# Mutating a minibinder against a bacterial CBS domain-containing protein

The binder covers a patch of a bacterial CBS domain-containing protein where strands, a helix and nearby loops present hydrophobic side chains, backbone groups and charges.

Target sequence: MDVVKCMRTQVLLAKPNSDYKSLLCKITGSTIPRQIYVVDESYKLLGIVTSLDLLKELIPSYMNADLARSITDGADFLQKQVEKVKDKCASDIMATKIKFLHPHNQLFEADALIAETGFNTLPILDEEGKILGEINRREILVRLVNNCTGFNLNDEKPVDLSLL

Starting binder, a helical design of 86 residues: QRQQLLRELSASARELYRELQQQQQQGQQQGGQSEEAEELIERFLELYREVADEEDARWLRQAFRSGDPNAIDDAFFQFQYFLRQQ

In silico complex, binder last:
């Protein structure tokens, strides 16, 4: 099965000059985990911003979990970190070493690449490098379950565990 | 039916774009959006949810209501990409 047939085409985009607030607004506006594709004016992919990337910008390089537990006013600390990063833009934050698929790649190739890299979501690009969509772990698993086990997750019925 | 909804959505988006641009150029939206802008935002989102994933509708609403020209431009940039994919 070609990934183009099961990809999500409604992806989050940003321009290179999108600021931290704009990126945060996009990611927090969704109830599911998302990532942002930084693109040029022709929609060619330049980089990816994840929620982890945004969180990392708020944390000084010396910080760890033990040191964070010692902070007396965590809300005040976080507010000060937000003030320091508010003017950073997508091109400052984005990851530029990108793993991706083409629309003709098979679903199994997407599974293998996710297993190799540990990424949750992979972009799908045309031959010019323009973003076409994305595919994530859940979408792959739903297709495998429907094809291999006869579970019908598309009807949104719970799996009957008594049949296992 | 989907194509009809997409045409209505495009028309709604153009109307919304003109309204938001007018308000920014006139400097009116100190501290909020006008009732005209709010009606157009909700009309756009109502149509958008019929043809698109409603997960993005929350972000689009925030951007359109922000009064921030960069956020509004990003929202229309995102929407133009959605139309291109149709």
């Amino acid at each position: 099965m070609d990934v183009v047939k099961c990809m999500r085409t409604q992806v989050l985009l940003a321009k290179p000059n999108s600021d931290y607030k704009s990126l945060l607004c996009k990611i927090t506006g969704s109830t599911i985990p998302r990532q942002i594709y930084v693109v040029d004016e022709s929609y060619k992919l330049l980089g990816i911003v994840t929620s982890l990337d945004l969180l990392k910008e708020l944390i000084p390089s010396y910080m760890n979990a033990d040191l964070a537990r010692s902070i007396t006013d965590g809300a005040d600390f976080l507010q000060k970190q937000v003030e320091k990063v508010k003017d950073k833009c997508a091109s400052d934050i984005m990851a530029t070493k990108i793993k991706f698929l083409h629309p003709h790649n098979q679903l199994f190739e997407a599974d293998a690449l996710i297993a190799e890299t540990g990424f949750n979501t992979l972009p799908i690009l045309d031959e010019e490098g323009k973003i076409l969509g994305e595919i994530n772990r859940r979408e792959i698993l739903v297709r495998l379950v429907n094809n291999c086990t006869g579970f019908n997750l598309n009807d949104e019925k719970p799996v009957d565990l008594s049949l296992l | 039916q989907r194509q009809q909804l997409l045409r209505e959505l495009s028309a709604s988006a153009r109307e919304l774009y003109r309204e938001l641009q007018q308000q920014q150029q006139q400097g009116q939206q100190q501290g909020g959006q006008s009732e005209e802008a709010e009606e157009l935002i909700e009309r756009f989102l109502e149509l958008y949810r019929e043809v698109a994933d409603e997960e993005d509708a929350r972000w689009l609403r925030q951007a359109f209501r922000s009064g921030d020209p960069n956020a509004i431009d990003d929202a229309f940039f995102q929407f133009q990409y959605f139309l291109r994919q149709q």

All structures and effects on binding are computed rather than measured, so they may be mistaken. Each variant is compared with the parent sequence, meaning the best design so far. Target residues are labelled as such, and all others belong to the binder.

## Variant 1

What follows from A52P in a loop and Q80N in helix 4?

Prediction: Affinity is expected to be about the same, so the parent sequence stays. A52 only grazes target Q10, and P52 has no lasting contact. Either side chain at position 80 merely brushes target Y43. Polar contacts come and go elsewhere, but both positions appear peripheral.

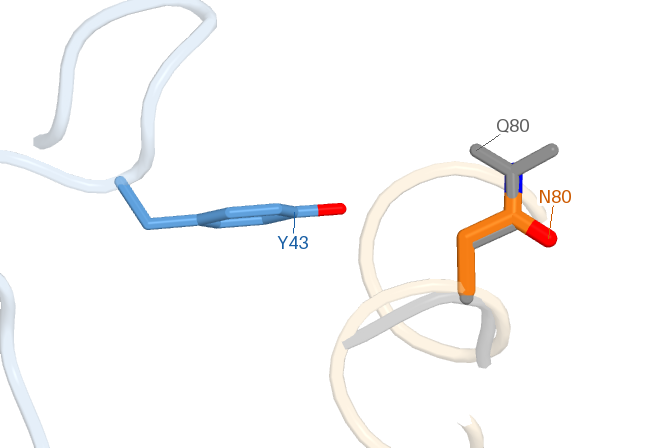
Q80N beside target Y43, with the old side chain gray, the new one orange and the target blue. The close-ups each come from a single predicted structure, whose polar contacts are dashed; some don't hold up in repeat predictions, and the text doesn't count them.

## Variant 2

How does F77I in helix 4 affect binding?

Prediction: Computed affinity is far lower, and the mutation is dropped. F77 rests against target L13, K15, V39 and Y43, whereas the variant cannot be placed reliably on the target. A smaller, branched side chain probably cannot cover the surface that the flat ring does.

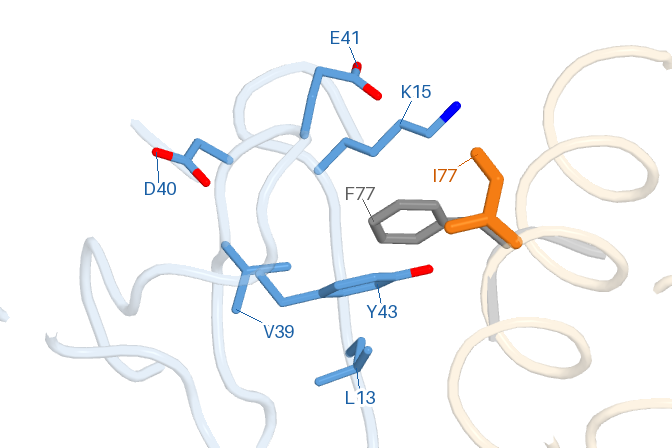
F77I laid onto the parent sequence's pose, near target L13, K15, V39 and Y43.

## Variant 3

What does Q78F, at the next position, do?

Prediction: This variant is expected to be a much weaker binder and is set aside. Q78 hydrogen-bonds to the backbone of target V11 and L13 and lies against target L12 and L13. With F78, no convincing complex emerges. The ring cannot form those bonds and may be too bulky here.

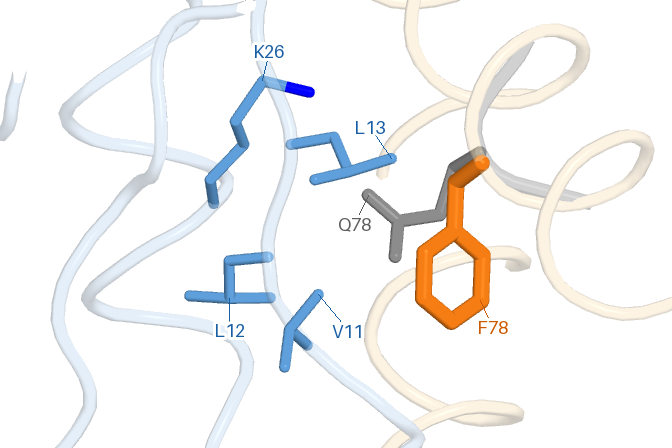
Q78F with target V11, L12, L13 and K26.

## Variant 4

What happens with D53E in a loop and E55D in helix 3?

Prediction: Modelled affinity is higher, and both mutations enter the parent sequence. E53 keeps a backbone hydrogen bond with target Q10 but loses the salt bridge to target R8. E55 hydrogen-bonds to target T31 and touches target I32, while the shorter D55 only skims that loop. These contacts do not explain the gain.

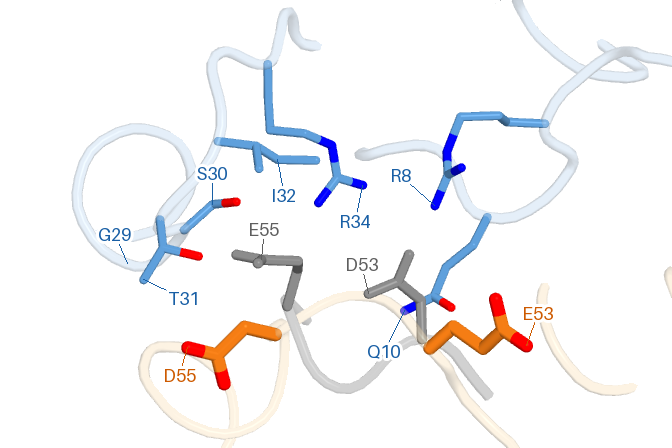
D53E and E55D near target R8, Q10, T31 and I32.

## Variant 5

How does the design respond to Y81G in helix 4?

Prediction: A much weaker binder is expected, so Y81 stays. Its ring nestles among target V11, L13, Y43 and I131, and it hydrogen-bonds to the backbone of target I131. Glycine offers just a backbone hydrogen bond with target Y43, and Q85 loses its bond to target L132. Removing the ring likely uncovers a hydrophobic patch, and glycine may also loosen the helix.

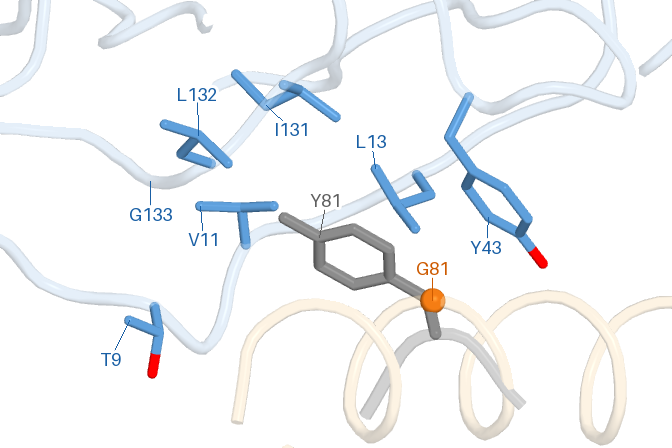
Y81G among target V11, L13, Y43 and I131.

## Variant 6

What comes of pairing E53Q with D56L in helix 3?

Prediction: Computed affinity is essentially unchanged, and neither mutation is kept. Leucine trades the hydrogen bond to target Q10 and the salt bridge to target R34 for packing against that glutamine. However, Q53 retains its backbone bond with target Q10 and adds a hydrogen bond to target R34, which also gains a salt bridge from D55. These neighbors may compensate.

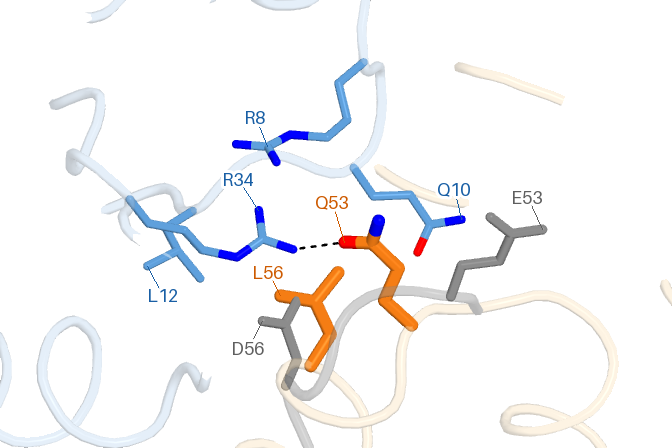
E53Q and D56L with target R8, Q10, L12 and R34.

## Variant 7

How do D56K and Q62L, both in helix 3, fare?

Prediction: Affinity is predicted to be lower, and both are discarded. K56 reaches target L12 and the backbone of target V11, but puts a positive charge beside target R34, where D56 forms a salt bridge. L62 loses a marginal contact with target C25. Repulsion is a plausible cause, though the mutations are not tested separately.

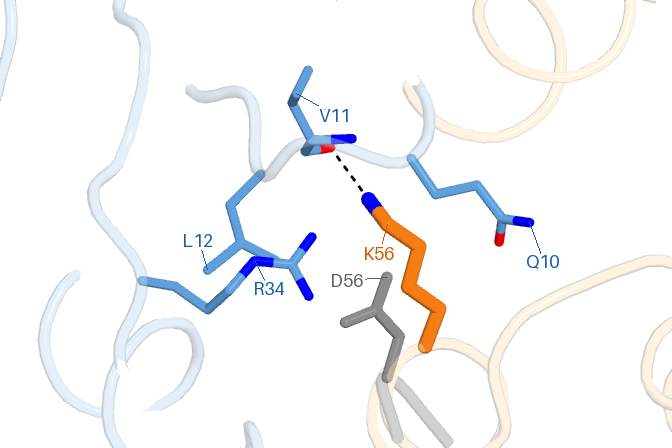
D56K near target Q10, V11, L12 and R34.

## Variant 8

What is the effect of W59F in helix 3 with D74N in helix 4?

Prediction: The result is expected to be a weaker binder, leaving the parent sequence unchanged. The smaller F59 ring still meets target K26 but no longer reaches target L12. Neutral N74 gives up the salt bridge to target K26 and scarcely contacts target K15 and S18. Either loss could matter.

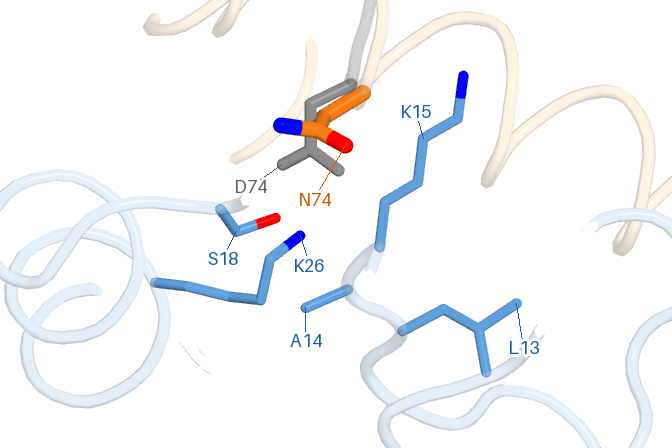
D74N with target K15, S18 and K26.

## Variant 9

What if D74N is combined with D55E instead?

Prediction: Modelled affinity is lower, so neither is adopted. The longer E55 gains hydrogen bonds to target S30 and T31, while N74 exchanges the salt bridge with target K26 for a hydrogen bond to target S18. Both variants containing D74N suggest that this charge helps, but neither isolates it.

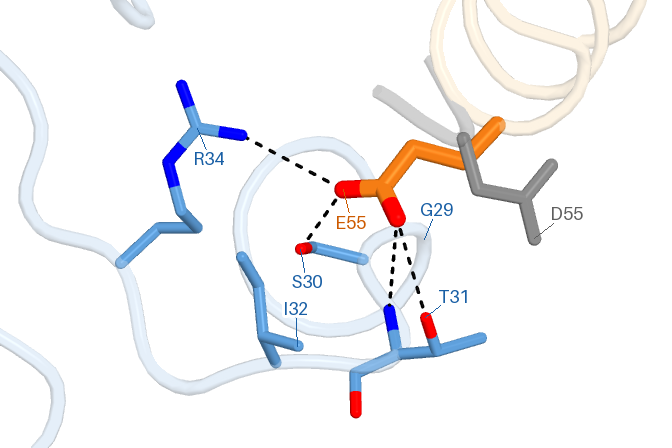
D55E beside target G29, S30, T31 and I32.

## Variant 10

What does Q78N in helix 4 do to binding?

Prediction: This is expected to be a stronger binder and becomes the parent sequence. N78 keeps the packing and backbone hydrogen bond at target L13 but releases target V11. Elsewhere, D56 gains a salt bridge to target R8, and D55 bonds to the backbone of target I32. Unlike phenylalanine, the shorter amide preserves hydrogen bonding, and it may let helix 3 settle more favorably.

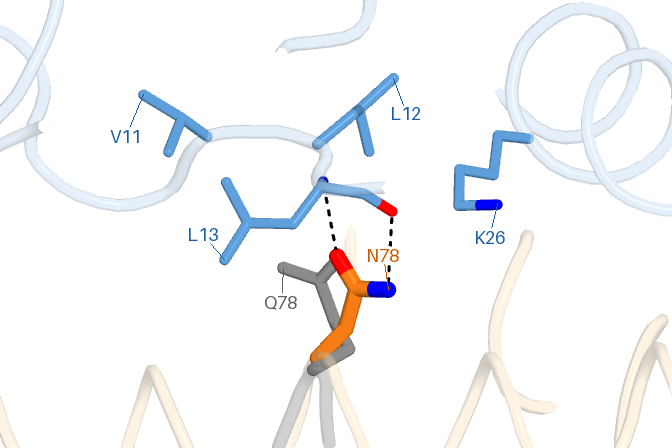
Q78N with target V11, L12, L13 and K26.

## Variant 11

What results from D74Y and Q85Y in helix 4?

Prediction: Computed affinity is much lower, and the pair is dropped. In the parent sequence, D74 engages target S18, S22 and K26, and Q85 hydrogen-bonds to the backbone of target L132. The variant has no dependable bound arrangement. Lost charge or added bulk could be responsible, but neither mutation can be singled out.

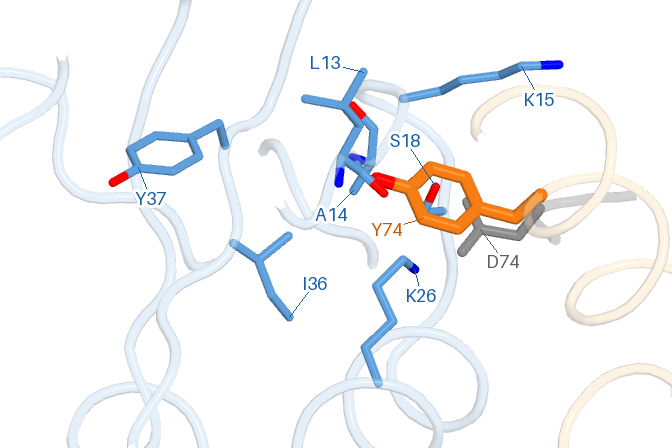
D74Y laid onto the parent sequence's pose, near target K15, S18 and K26.

## Variant 12

How do D68S in a loop and R84K in helix 4 change things?

Prediction: Affinity is predicted to be higher, and both join the parent sequence. S68 still rests against target K21 but removes a negative charge beside target D19. Nearby, N70 swaps a hydrogen bond to target D19 for bonds to the backbone of target N17 and D19. K84 leans on target Y43 as arginine does. Relief of repulsion is a likely explanation, although R84K may contribute.

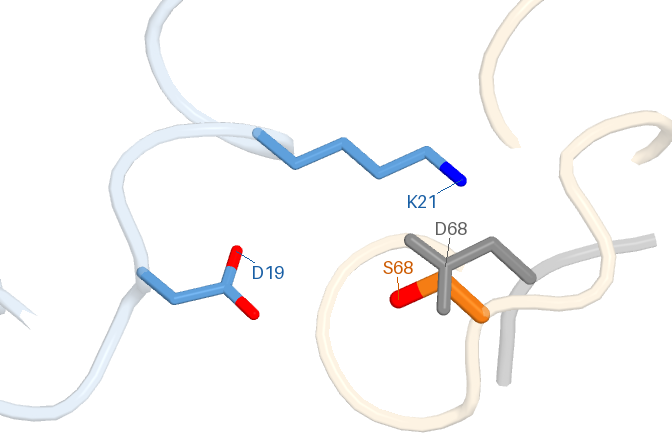
D68S beside target D19 and K21.

## Variant 13

What happens when D56E and D74E are made together?

Prediction: A far weaker binder is expected, so both aspartates stay. E56 retains the salt bridges to target R8 and R34. E74 still bonds to target S18 and K26, but shifts from target S22 toward target A14 and K15. Meanwhile W59, Q62 and N70 lose contacts with target G29, T28 and N17, respectively. Since charge is preserved, extra length at either position may disturb the surrounding fit.

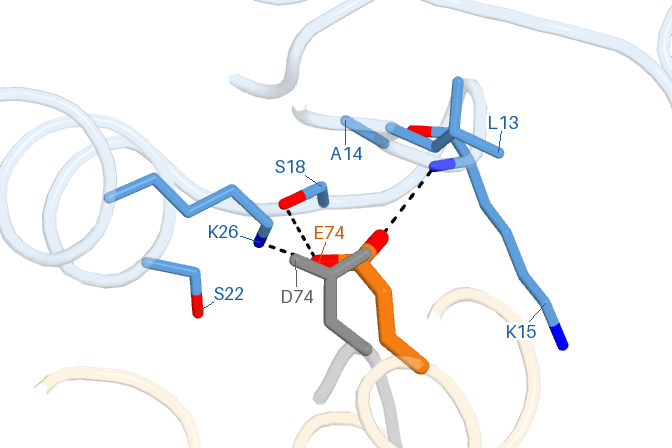
D74E among target A14, K15, S18, S22 and K26.

## Variant 14

How does the binder fare with Y81L and Q85Y?

Prediction: Its modelled affinity is far lower, and neither mutation is retained. L81 touches target L13 and Y43 but loses target V11 and I131. Y85 lies against target L132, and its hydrogen bond moves from that residue's backbone to that of target I131. Given Y81G, the missing ring at position 81 is a reasonable suspect, though Q85Y may also cost something.

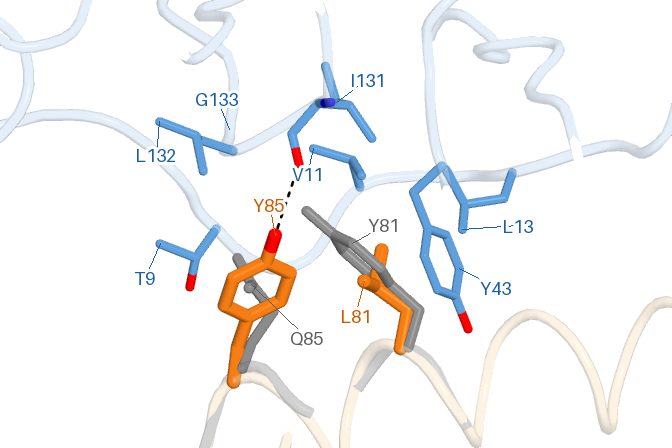
Y81L and Q85Y near target V11, L13, Y43, I131 and L132.

## Variant 15

What follows from R58K in helix 3 together with Y81D?

Prediction: The variant is expected to be a much weaker binder and is not kept. R58 has only glancing contact with target G29 and T31, whereas Y81 covers the patch around target L13 and I131. The mutated binder finds no well-defined position. Placing a small, charged residue on that hydrophobic surface is probably the larger problem.

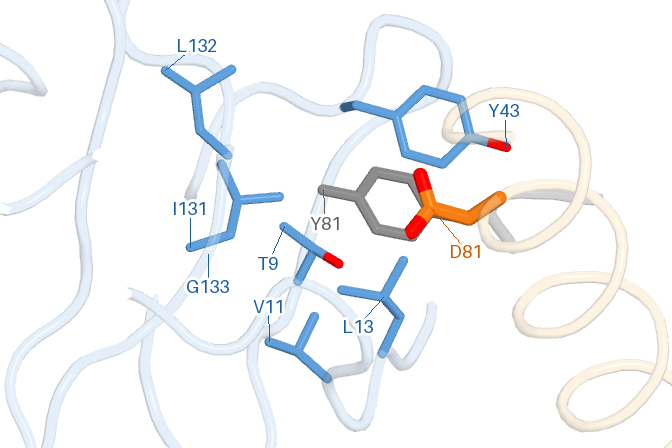
Y81D among target V11, L13, Y43 and I131.

## Variant 16

What do D55K and D56T do in helix 3?

Prediction: Much lower affinity is predicted, and the parent sequence stands. D55 hydrogen-bonds to target T31 and touches target S30, while K55 simply rests on target I32. T56 loses the salt bridges to target R8 and R34. Removing both acids and adding a lysine likely suits this positively charged region poorly.

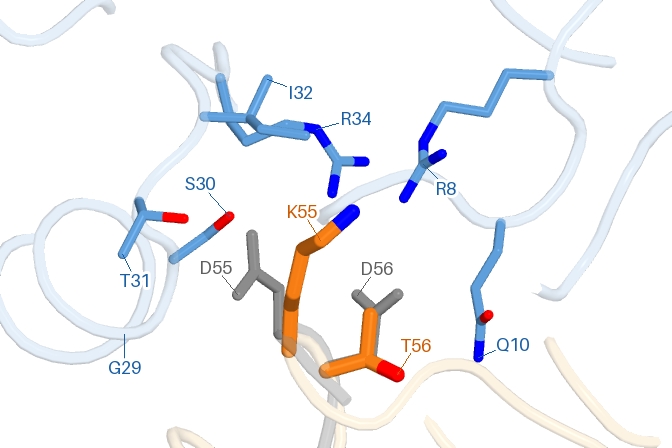
D55K and D56T with target R8, S30, T31, I32 and R34.

## Variant 17

How does D74W alone affect binding?

Prediction: It is expected to give a far weaker binder, so D74 remains. The aspartate hydrogen-bonds to target S18, sits against target S22 and pairs with target K26. With tryptophan, the bound orientation is uncertain. A large, uncharged ring seems ill suited to this polar site, consistent with the other variants here.

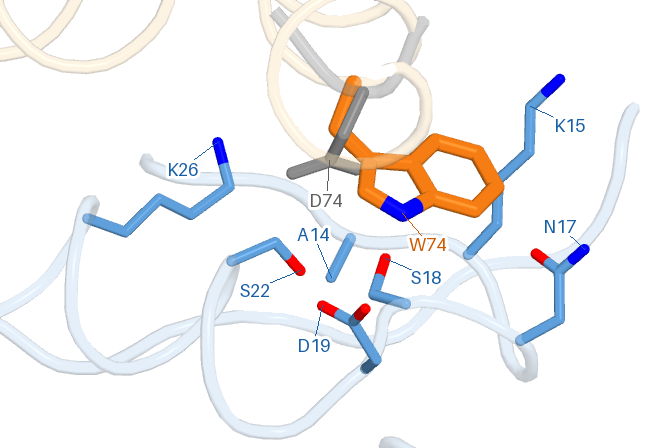
D74W near target K15, S18, S22 and K26.

## What this target wants from a binder

The best design is variant 12, which carries D53E, E55D, D68S, Q78N and R84K. Its predicted affinity is far higher than that of the starting design, and its interface is modelled with confidence.

Final sequence: QRQQLLRELSASARELYRELQQQQQQGQQQGGQSEEAEELIERFLELYREVAEEDDARWLRQAFRSGSPNAIDDAFFNFQYFLKQQ

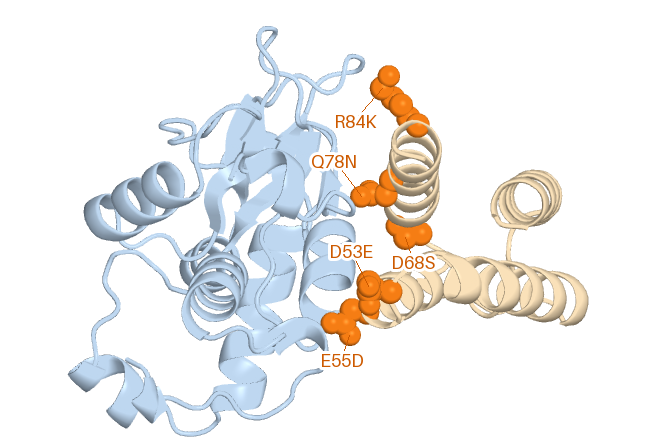
The final complex, with the target pale blue, the binder pale orange and side chains that differ from the start as orange spheres.

The predictions favor aromatic rings on helix 4: F77 against target L13, K15, V39 and Y43, and Y81 against target V11, L13, Y43 and I131. Between them, position 78 does best with a short amide that bonds to the backbone of target L13.

Around this core, they favor short acids, with D74 facing target K26, D56 facing target R8 and R34, and D55 beside target T31. The acid at position 56 appears replaceable when neighbors engage target R34. W59 against target L12 and K26, and a neutral S68 near target D19, also feature in the best design, although most of the evidence outside the core comes from paired mutations.

The predictions argue against giving up the rings at positions 77 and 81 or adding rings at 74 and 78. More tentatively, they disfavor positive charge at 55 or 56 and an acid at 68. Even lengthening D56 and D74 together lowers predicted affinity sharply, suggesting that side chains must match this surface in reach as well as charge.